Side-chain changes in a nanobody against a clan AA aspartic protease

The target is a clan AA aspartic protease: MLTLKVYSPSGDKNIVLTFKVDTGFAGGIILPYDIYAKLELTIAEEPYPLIGRFATGSAIKLYRAYTKVELEERAVFHVYAYSSPYIAKKLIGREFLNKLKLLLNGPQKTLEILNNFAKNNNT

The starting binder is a nanobody, numbered sequentially along its chain: QLQLVESGGGLVQAGGSLRLSCTASGSTYRSGWFRQGPGKEREFVAYINSDGSRIYYADSVKGRFTISRDNAKNTLYLQMNSLKSEDTAVYYCAALISPRSFFDVWGKGTRVTVSS

The two are predicted to dock like this:
């Protein structure tokens, strides 16, 4: 479980949410539709939805918007947020995990996910 | 550097109309209007994408406000009809420059006061 702050397209609104990691999801994050709408992500939505499949095999249109997220008030990531009217889950996918992995393996830096850990790596 | 300049604000009686304009110094991907009323947080009003095919309005302004754009002039418009006292606010133009960007470019705002 990871806690992220998710921003509206204007940056005027944000909400802090706890997500389950799902390595079977290729995208960035999945939001419940009511949260996706409250964050006004519909105004930054890509014009063409994708086709997603639930574990049951049912197909559904997935809408997505590029969004800013913060991990632990320290690390900022730009990822796609996905949703559909039938979605109630909060998931983190491989797009986010890959960017987190790049932060960990970036130009000789260590992870800044836990509060003061990045400061200890300046030694 | 993209710049946005709003105009057309002023004092108007309730039930009246006003047209706001926002001129951009260059092309925008998506453009919209936001407003901040006295003592309130800034809120979304309306947006339109680059070809005009997607338009959204806040529920509070649906049926009264109309957003449009003129790409040849890099100008965004907000036609405000049936104005109410609660529409009193500073109105801001904001833009996304490209598909994988955010509303990072803002005008200084234009004041609209609706008197009863």
């Amino acid at each position: 479980m990871l806690t992220l702050k998710v921003y509206s397209p204007s940056g005027d609104k944000n909400i802090v949410l706890t997500f389950k990691v799902d390595t079977g999801f290729a995208g960035g994050i999945i939001l419940p539709y009511d949260i996706y709408a409250k964050l006004e992500l519909t105004i930054a939505e890509e014009p063409y939805p994708l086709i997603g499949r639930f574990a049951t095999g049912s197909a559904i249109k997935l809408y997505r918007a590029y969004t800013k997220v913060e991990l632990e008030e320290r690390a900022v990531f730009h990822v796609y947020a996905y949703s559909s009217p039938y979605i109630a889950k909060k998931l983190i996918g491989r797009e986010f995990l890959n960017k987190l992995k790049l932060l960990l393996n970036g130009p000789q830096k260590t992870l800044e996910i836990l509060n003061n850990f990045a400061k200890n790596n300046n030694t | 550097q993209l710049q946005l300049v709003e105009s057309g604000g002023g004092l108007v009686q309730a039930g009246g109309s006003l047209r706001l304009s926002c001129t951009a110094s260059g092309s925008t991907y998506r453009s919209g209007w936001f407003r901040q009323g006295p003592g309130k947080e800034r809120e979304f009003v309306a947006y339109i994408n680059s070809d005009g095919s997607r338009i959204y309005y806040a529920d509070s302004v649906k049926g009264r406000f109309t957003i449009s754009r003129d790409n040849a002039k890099n100008t965004l418009y907000l036609q405000m009809n049936s104005l109410k006292s609660e529409d009193t606010a500073v109105y801001y133009c904001a833009a996304l420059i490209s598909p994988r960007s955010f509303f990072d470019v803002w005008g200084k705002g234009t004041r609209v006061t609706v008197s009863s």

Every structure and outcome here comes from computation, and none from measurement.

The binder's F102 rests against target residues Y66, T67, K68 and H78. If F102→L were made, would binding suffer?

Result: Yes, predicted binding suffers badly. The nanobody can no longer be placed reliably on the target. Leucine is hydrophobic too, but it may lack the broad, flat face needed to cover these strand residues.

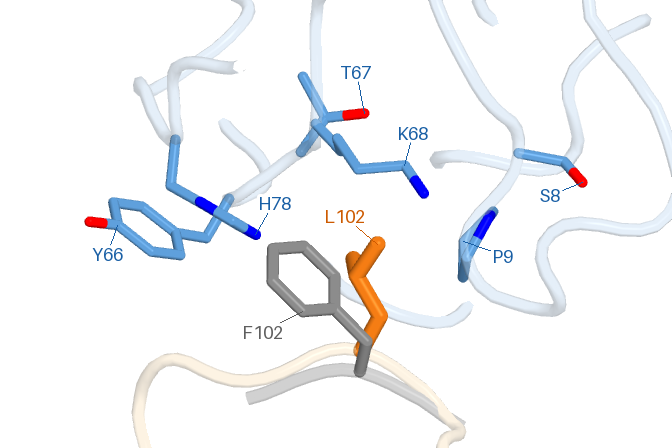
F102→L, with the old side chain gray, the new one orange, and target residues including Y66, K68 and H78 blue. In every panel, a dashed line is a polar contact in that particular model; the description keeps to bonds found in a majority of the models.

The binder's R30 hydrogen-bonds to the target backbone at I43 and E45 and leans on A44. If the binder carried R30→V, would its binding get stronger?

Result: No, it is predicted to weaken instead. No dependable complex emerges, plausibly because valine's short side chain has no hydrogen bonds to offer backbone carbonyls.

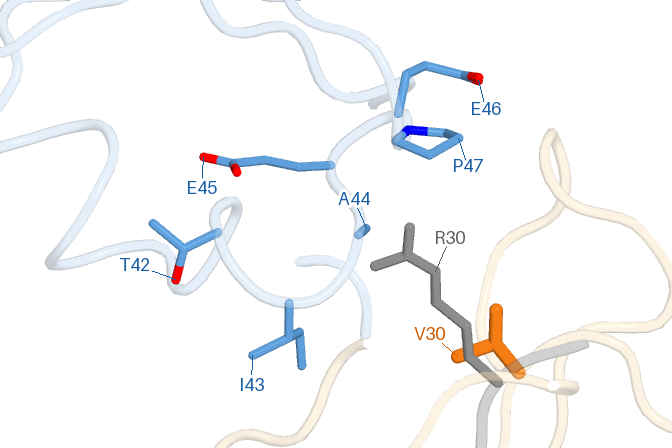
R30→V beside target I43, A44 and E45.

The starting design remains the incumbent, the best so far, with its F102 against target Y66, T67, K68 and H78. Does binding rise after F102→E?

Result: No, computed binding falls steeply, and the binder's placement becomes uncertain. Any attraction between glutamate and target K68 apparently cannot repay the loss of the ring.

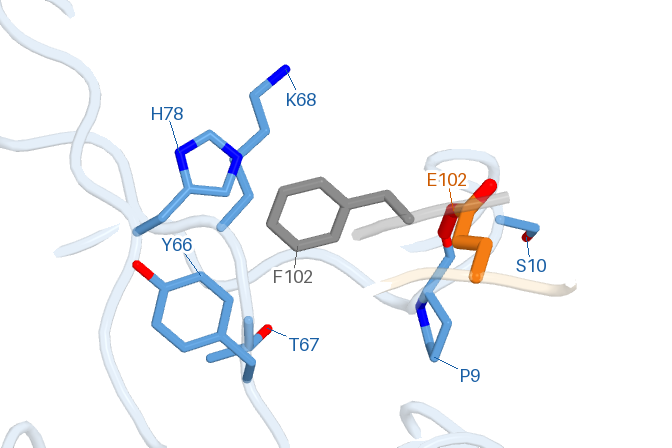
F102→E near target Y66, K68 and H78.

Would F102→G, which removes the side chain from that same target patch, strengthen the binder's grip?

Result: No, the modelled grip is far weaker. There is no trustworthy arrangement to inspect, but glycine presumably leaves the patch uncovered and may also loosen the binder's loop.

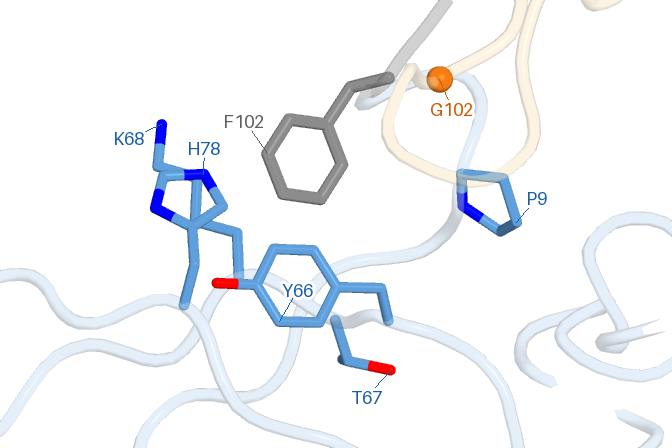
F102→G with target Y66, T67, K68 and H78.

The binder's R100 lies against target Y66 and Y80. After R100→Y, how well does this design bind?

Result: Probably much less well, according to a prediction that settles on no clear binding mode. Arginine's flexibility and positive charge may suit these aromatic rings better than another ring does.

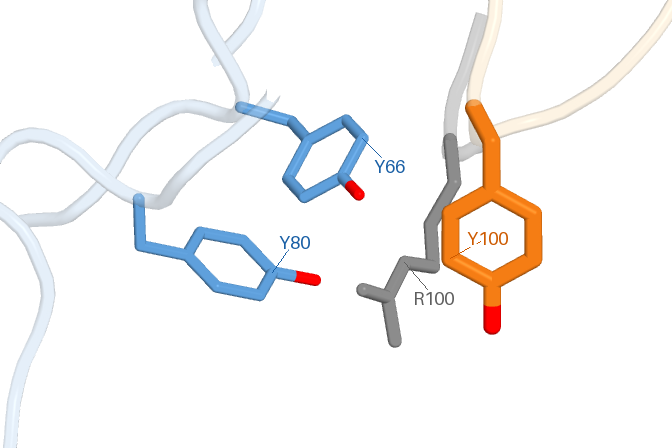
R100→Y beside target Y66 and Y80.

Neither S50 nor L96 of the binder touches the target consistently. If S50→W and L96→G were made together, would binding suffer?

Result: Yes, it is expected to suffer greatly, and the complex loses its definition. Tryptophan might crowd its neighbours, or glycine might unsettle the binder's loop, but the pair does not tell us which change is responsible.

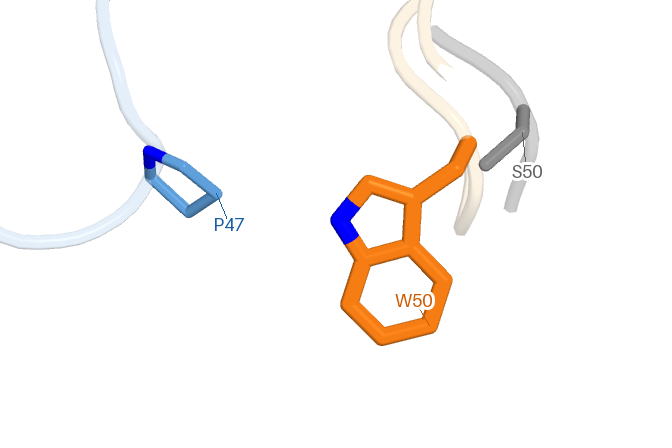
S50→W near target P47.

The binder's S101 only grazes target Y66. If the binder carried S101→L, would its binding get stronger?

Result: No, predicted binding weakens sharply, with no reliable fit to the target. So faint a contact does not explain the loss. Perhaps a small residue helps the loop present the binder's R100 and F102.

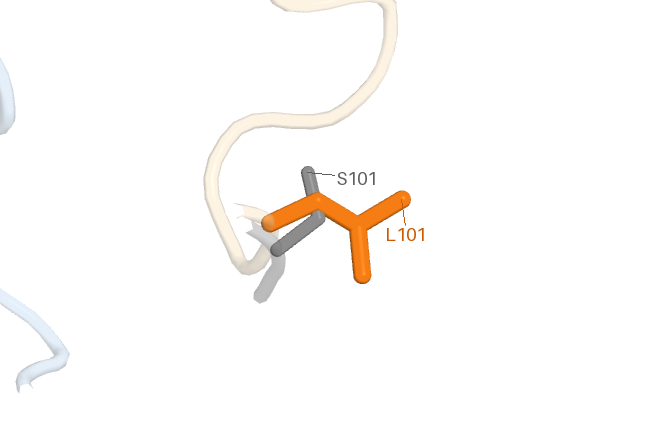
S101→L on the binder.

In the incumbent, R30 bonds to the backbone of target I43 and E45, while R100 meets target Y66 and Y80. Does binding rise after R30→F and R100→Y together?

Result: No, it falls a long way in the prediction, and the new contacts cannot be read. R100→Y is very costly alone, so the share belonging to phenylalanine is unknown.

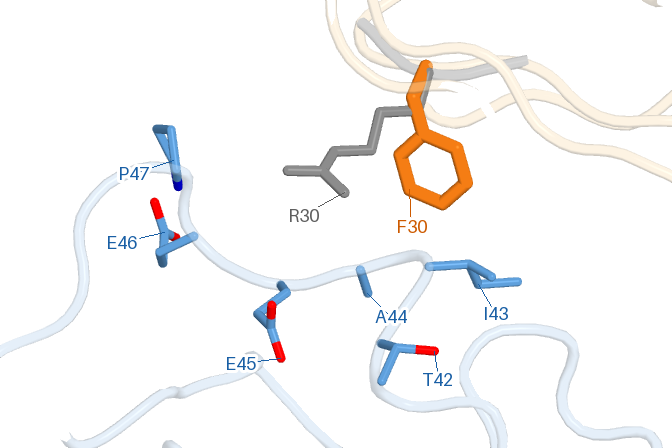
R30→F, laid onto the earlier design's pose, near target I43, A44 and E45.

The binder's L96 has no lasting target contact, whereas its F102 covers target Y66, T67, K68 and H78. Would L96→A with F102→I strengthen the grip?

Result: No, the computed grip weakens, and the binding geometry is left in doubt. Losing the aromatic ring is a plausible cause, although this design cannot separate the changes or explain why the loss is milder than with the single changes at 102.

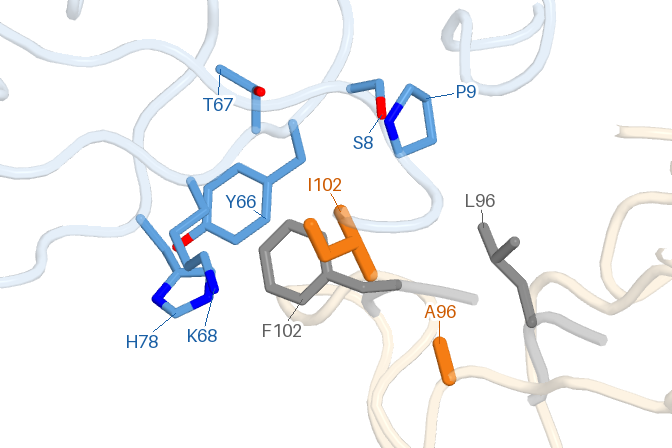
F102→I and L96→A with target P9, Y66, K68 and H78.

Now consider the binder's L96 by itself, still without a steady partner on the target. After L96→M, how well does the nanobody bind?

Result: Probably better than before, by the prediction, and this design becomes the incumbent. M96 settles against target A44. Methionine is longer than leucine and unbranched, which likely lets it reach this small hydrophobic spot on the helix.

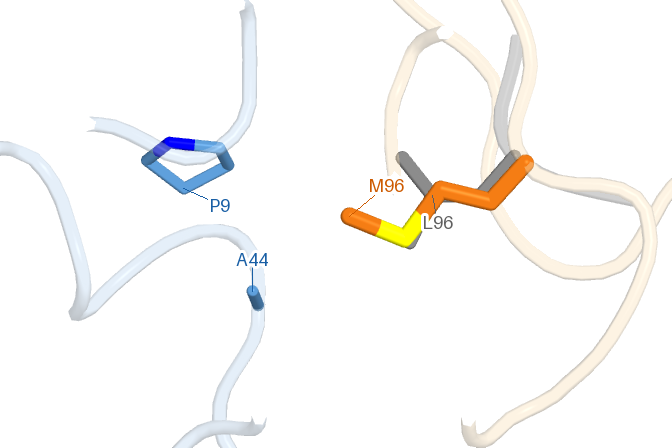
L96→M beside target P9 and A44.

The incumbent's Y56 touches target I43. Its F103 contacts target P9, S10 and I43 and shares a backbone hydrogen bond with P9. If Y56→F and F103→V were made, would binding suffer?

Result: Yes, modelled binding suffers severely. F56 shifts to target T42. V103 keeps the backbone bond but packs only against target S10. The binder also loses R54's hydrogen bond to target P47 and M96's contact with target A44. Reduced bulk at 103 could be disturbing the wider fit, though the missing hydroxyl at 56 may contribute.

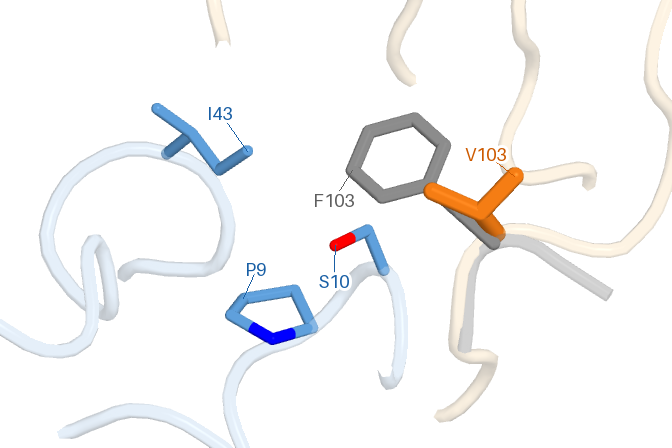
F103→V near target P9, S10 and I43.

The incumbent's R30 hydrogen-bonds to the target backbone at I43, A44 and E45 and rests on A44. With R30→L, would binding get stronger?

Result: No, it is predicted to become much weaker, with no convincing placement. Like valine and phenylalanine, leucine has no side-chain hydrogen-bond donor, which suggests that hydrophobic bulk cannot replace arginine here.

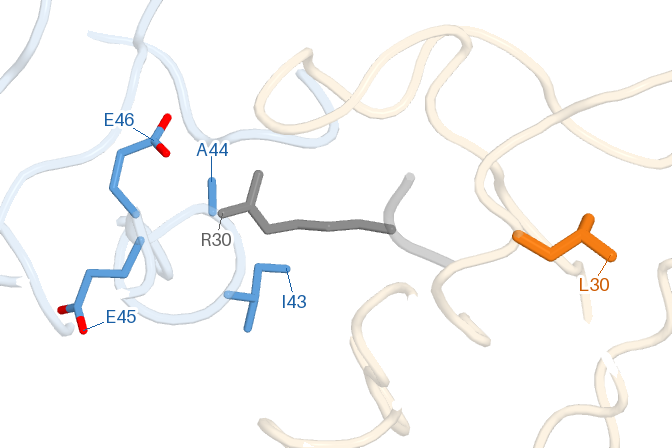
R30→L, laid onto the earlier design's pose, beside target I43, A44 and E45.

The binder's S31 and S50 make no regular contact with the target. Does binding rise after S31→M and S50→R?

Result: No, computed binding stays flat, and neither change is kept. Neither new side chain engages the target, which probably explains why their extra size is tolerated.

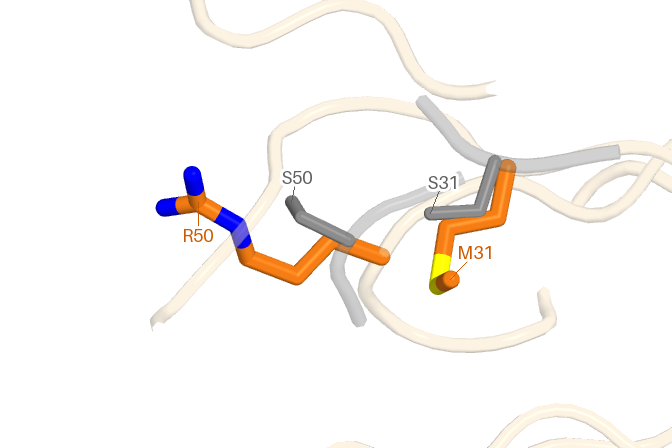
S31→M and S50→R on the binder.

With M96 in place, the binder's R100 touches target Y66 and hydrogen-bonds to target Y80. Would R100→Y strengthen the grip in this setting?

Result: No, it weakens the predicted grip. Y100 still meets target Y66, but the bond to Y80 is gone, and the binder's Y56 parts from target I43. This again suggests that arginine fits the target's tyrosines better.

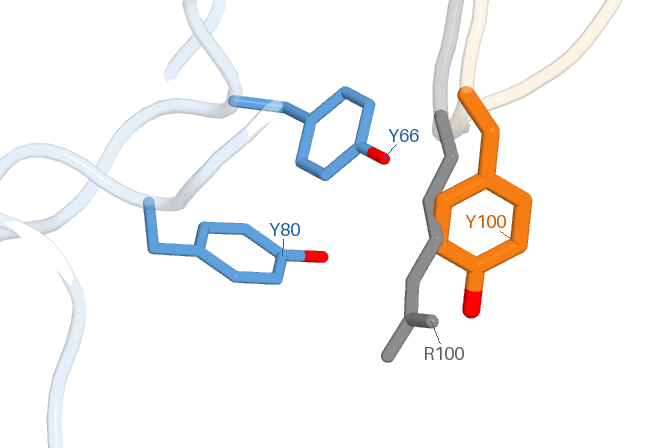
R100→Y with target Y66 and Y80.

The binder's I97 has no persistent contact with the target. After I97→L, how well does this design bind?

Result: It is expected to bind about as well as before, so the incumbent stands. L97 also stays off the target, and exchanging similar side chains there seems to matter little.

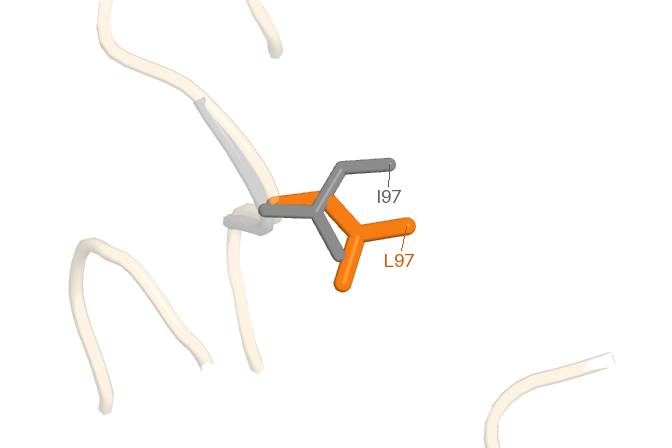
I97→L on the binder.

The incumbent still has R100 against target Y66 and bonded to target Y80. If R100→I were made, would binding suffer?

Result: Yes, predicted binding suffers heavily, and no well-defined complex remains. Isoleucine lacks arginine's reach, charge and hydrogen-bonding groups. It also lacks a flat face, which may be why it fares worse than tyrosine on this incumbent.

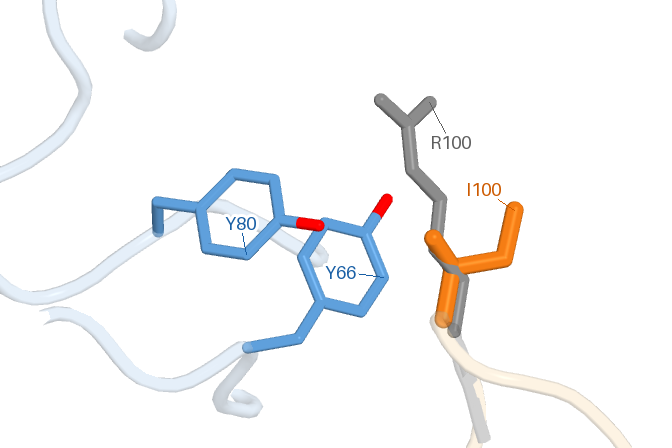
R100→I near target Y66 and Y80.

The binder's Y47 lies against target I43. If the binder carried Y47→A, would its binding get stronger?

Result: Yes, modelled binding gets stronger, and A47 joins M96 in the new incumbent. Alanine makes no steady target contact itself, but the binder's R100 gains packing against target Y80. The local contacts do not explain the gain; removing a bulky ring may let the nanobody seat itself better elsewhere.

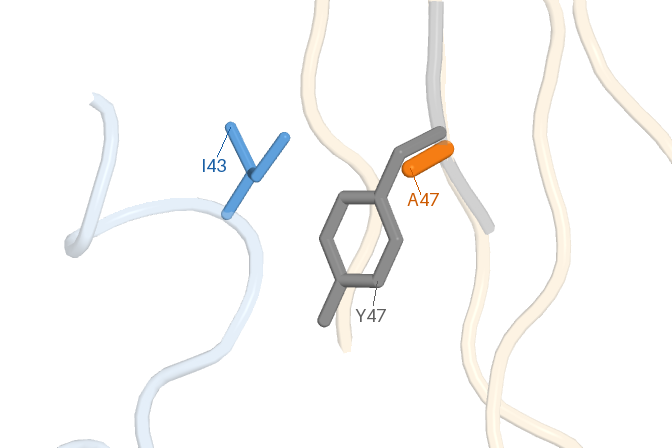
Y47→A beside target I43.

The binder's R54 rests on target P47 and hydrogen-bonds to its backbone, while the binder's Y56 touches target T42 and I43. Does binding rise after R54→V and Y56→S?

Result: No, predicted binding stays level, and the changes are not carried forward. V54 still touches target P47 and S56 still touches target I43. The lost hydrogen bond and T42 contact appear dispensable, at least when these changes come together.

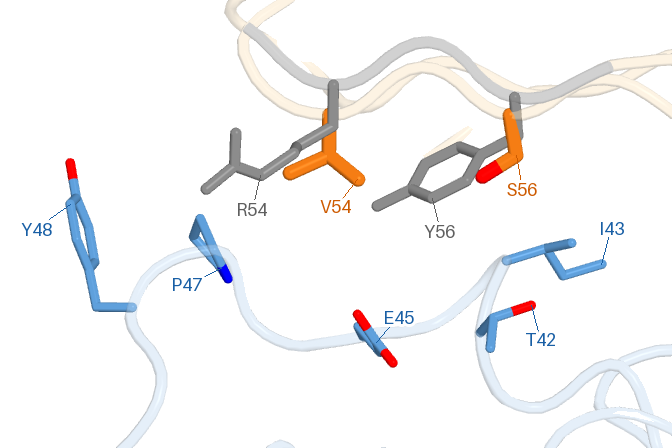
R54→V and Y56→S near target T42, I43 and P47.

The binder's N49 has no stable target contact. Its F103 lies against target P9, S10 and I43, with a backbone bond to P9. Would N49→L and F103→W strengthen the grip?

Result: Yes, they strengthen computed binding, and both are kept. L49 reaches target P47. W103 retains the backbone bond and the packing against target P9 and S10, though not I43. The binder's F102 gains contact with target P9, while its Y56 leaves target T42. Better hydrophobic cover of the target's prolines is a likely reason, but neither change can be credited alone.

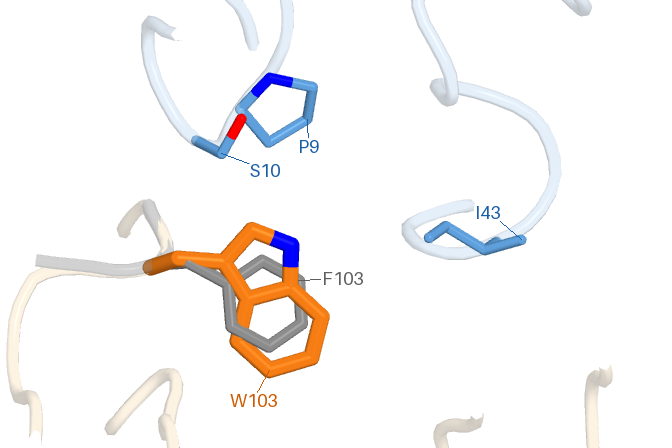
F103→W with target P9, S10 and I43.

The best design overall carries Y47→A, N49→L, L96→M and F103→W, and is predicted to bind far better than the start, with a confidently modelled interface.

Its sequence is: QLQLVESGGGLVQAGGSLRLSCTASGSTYRSGWFRQGPGKEREFVAAILSDGSRIYYADSVKGRFTISRDNAKNTLYLQMNSLKSEDTAVYYCAAMISPRSFWDVWGKGTRVTVSS

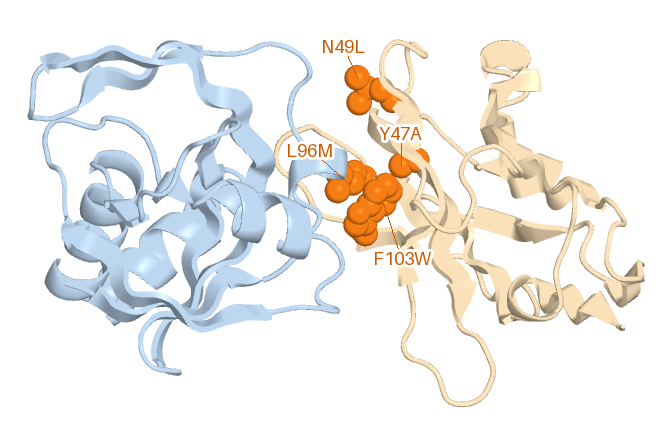
The whole final complex, with the target pale blue, the binder pale orange and the side chains that differ from the start as orange spheres.

What, then, does this target want from a binder? The predictions favor arginine at binder position 30 to hydrogen-bond with the target backbone from I43 to E45, arginine at 100 to meet target Y66 and Y80, and phenylalanine at 102 to cover target Y66, T67, K68 and H78. Every design that replaces one of these is predicted to bind less well.

Around that core, they favor a flexible hydrophobic methionine at binder position 96, against target P9 and A44, and a small alanine at 47. As a pair, they also favor leucine at 49 against target P47 and a large aromatic tryptophan at 103 against target P9 and S10. The binder's F34 on target S10, F44 on target I43 and R42 salt bridge to target D12 are present in both the starting and final designs, though no change tests them.

Binder positions 31, 50, 54, 56 and 97 accept some substitutions without predicted gain. Besides replacing the core residues, the predictions argue against leucine at 101 and against the pairings S50→W with L96→G and Y56→F with F103→V.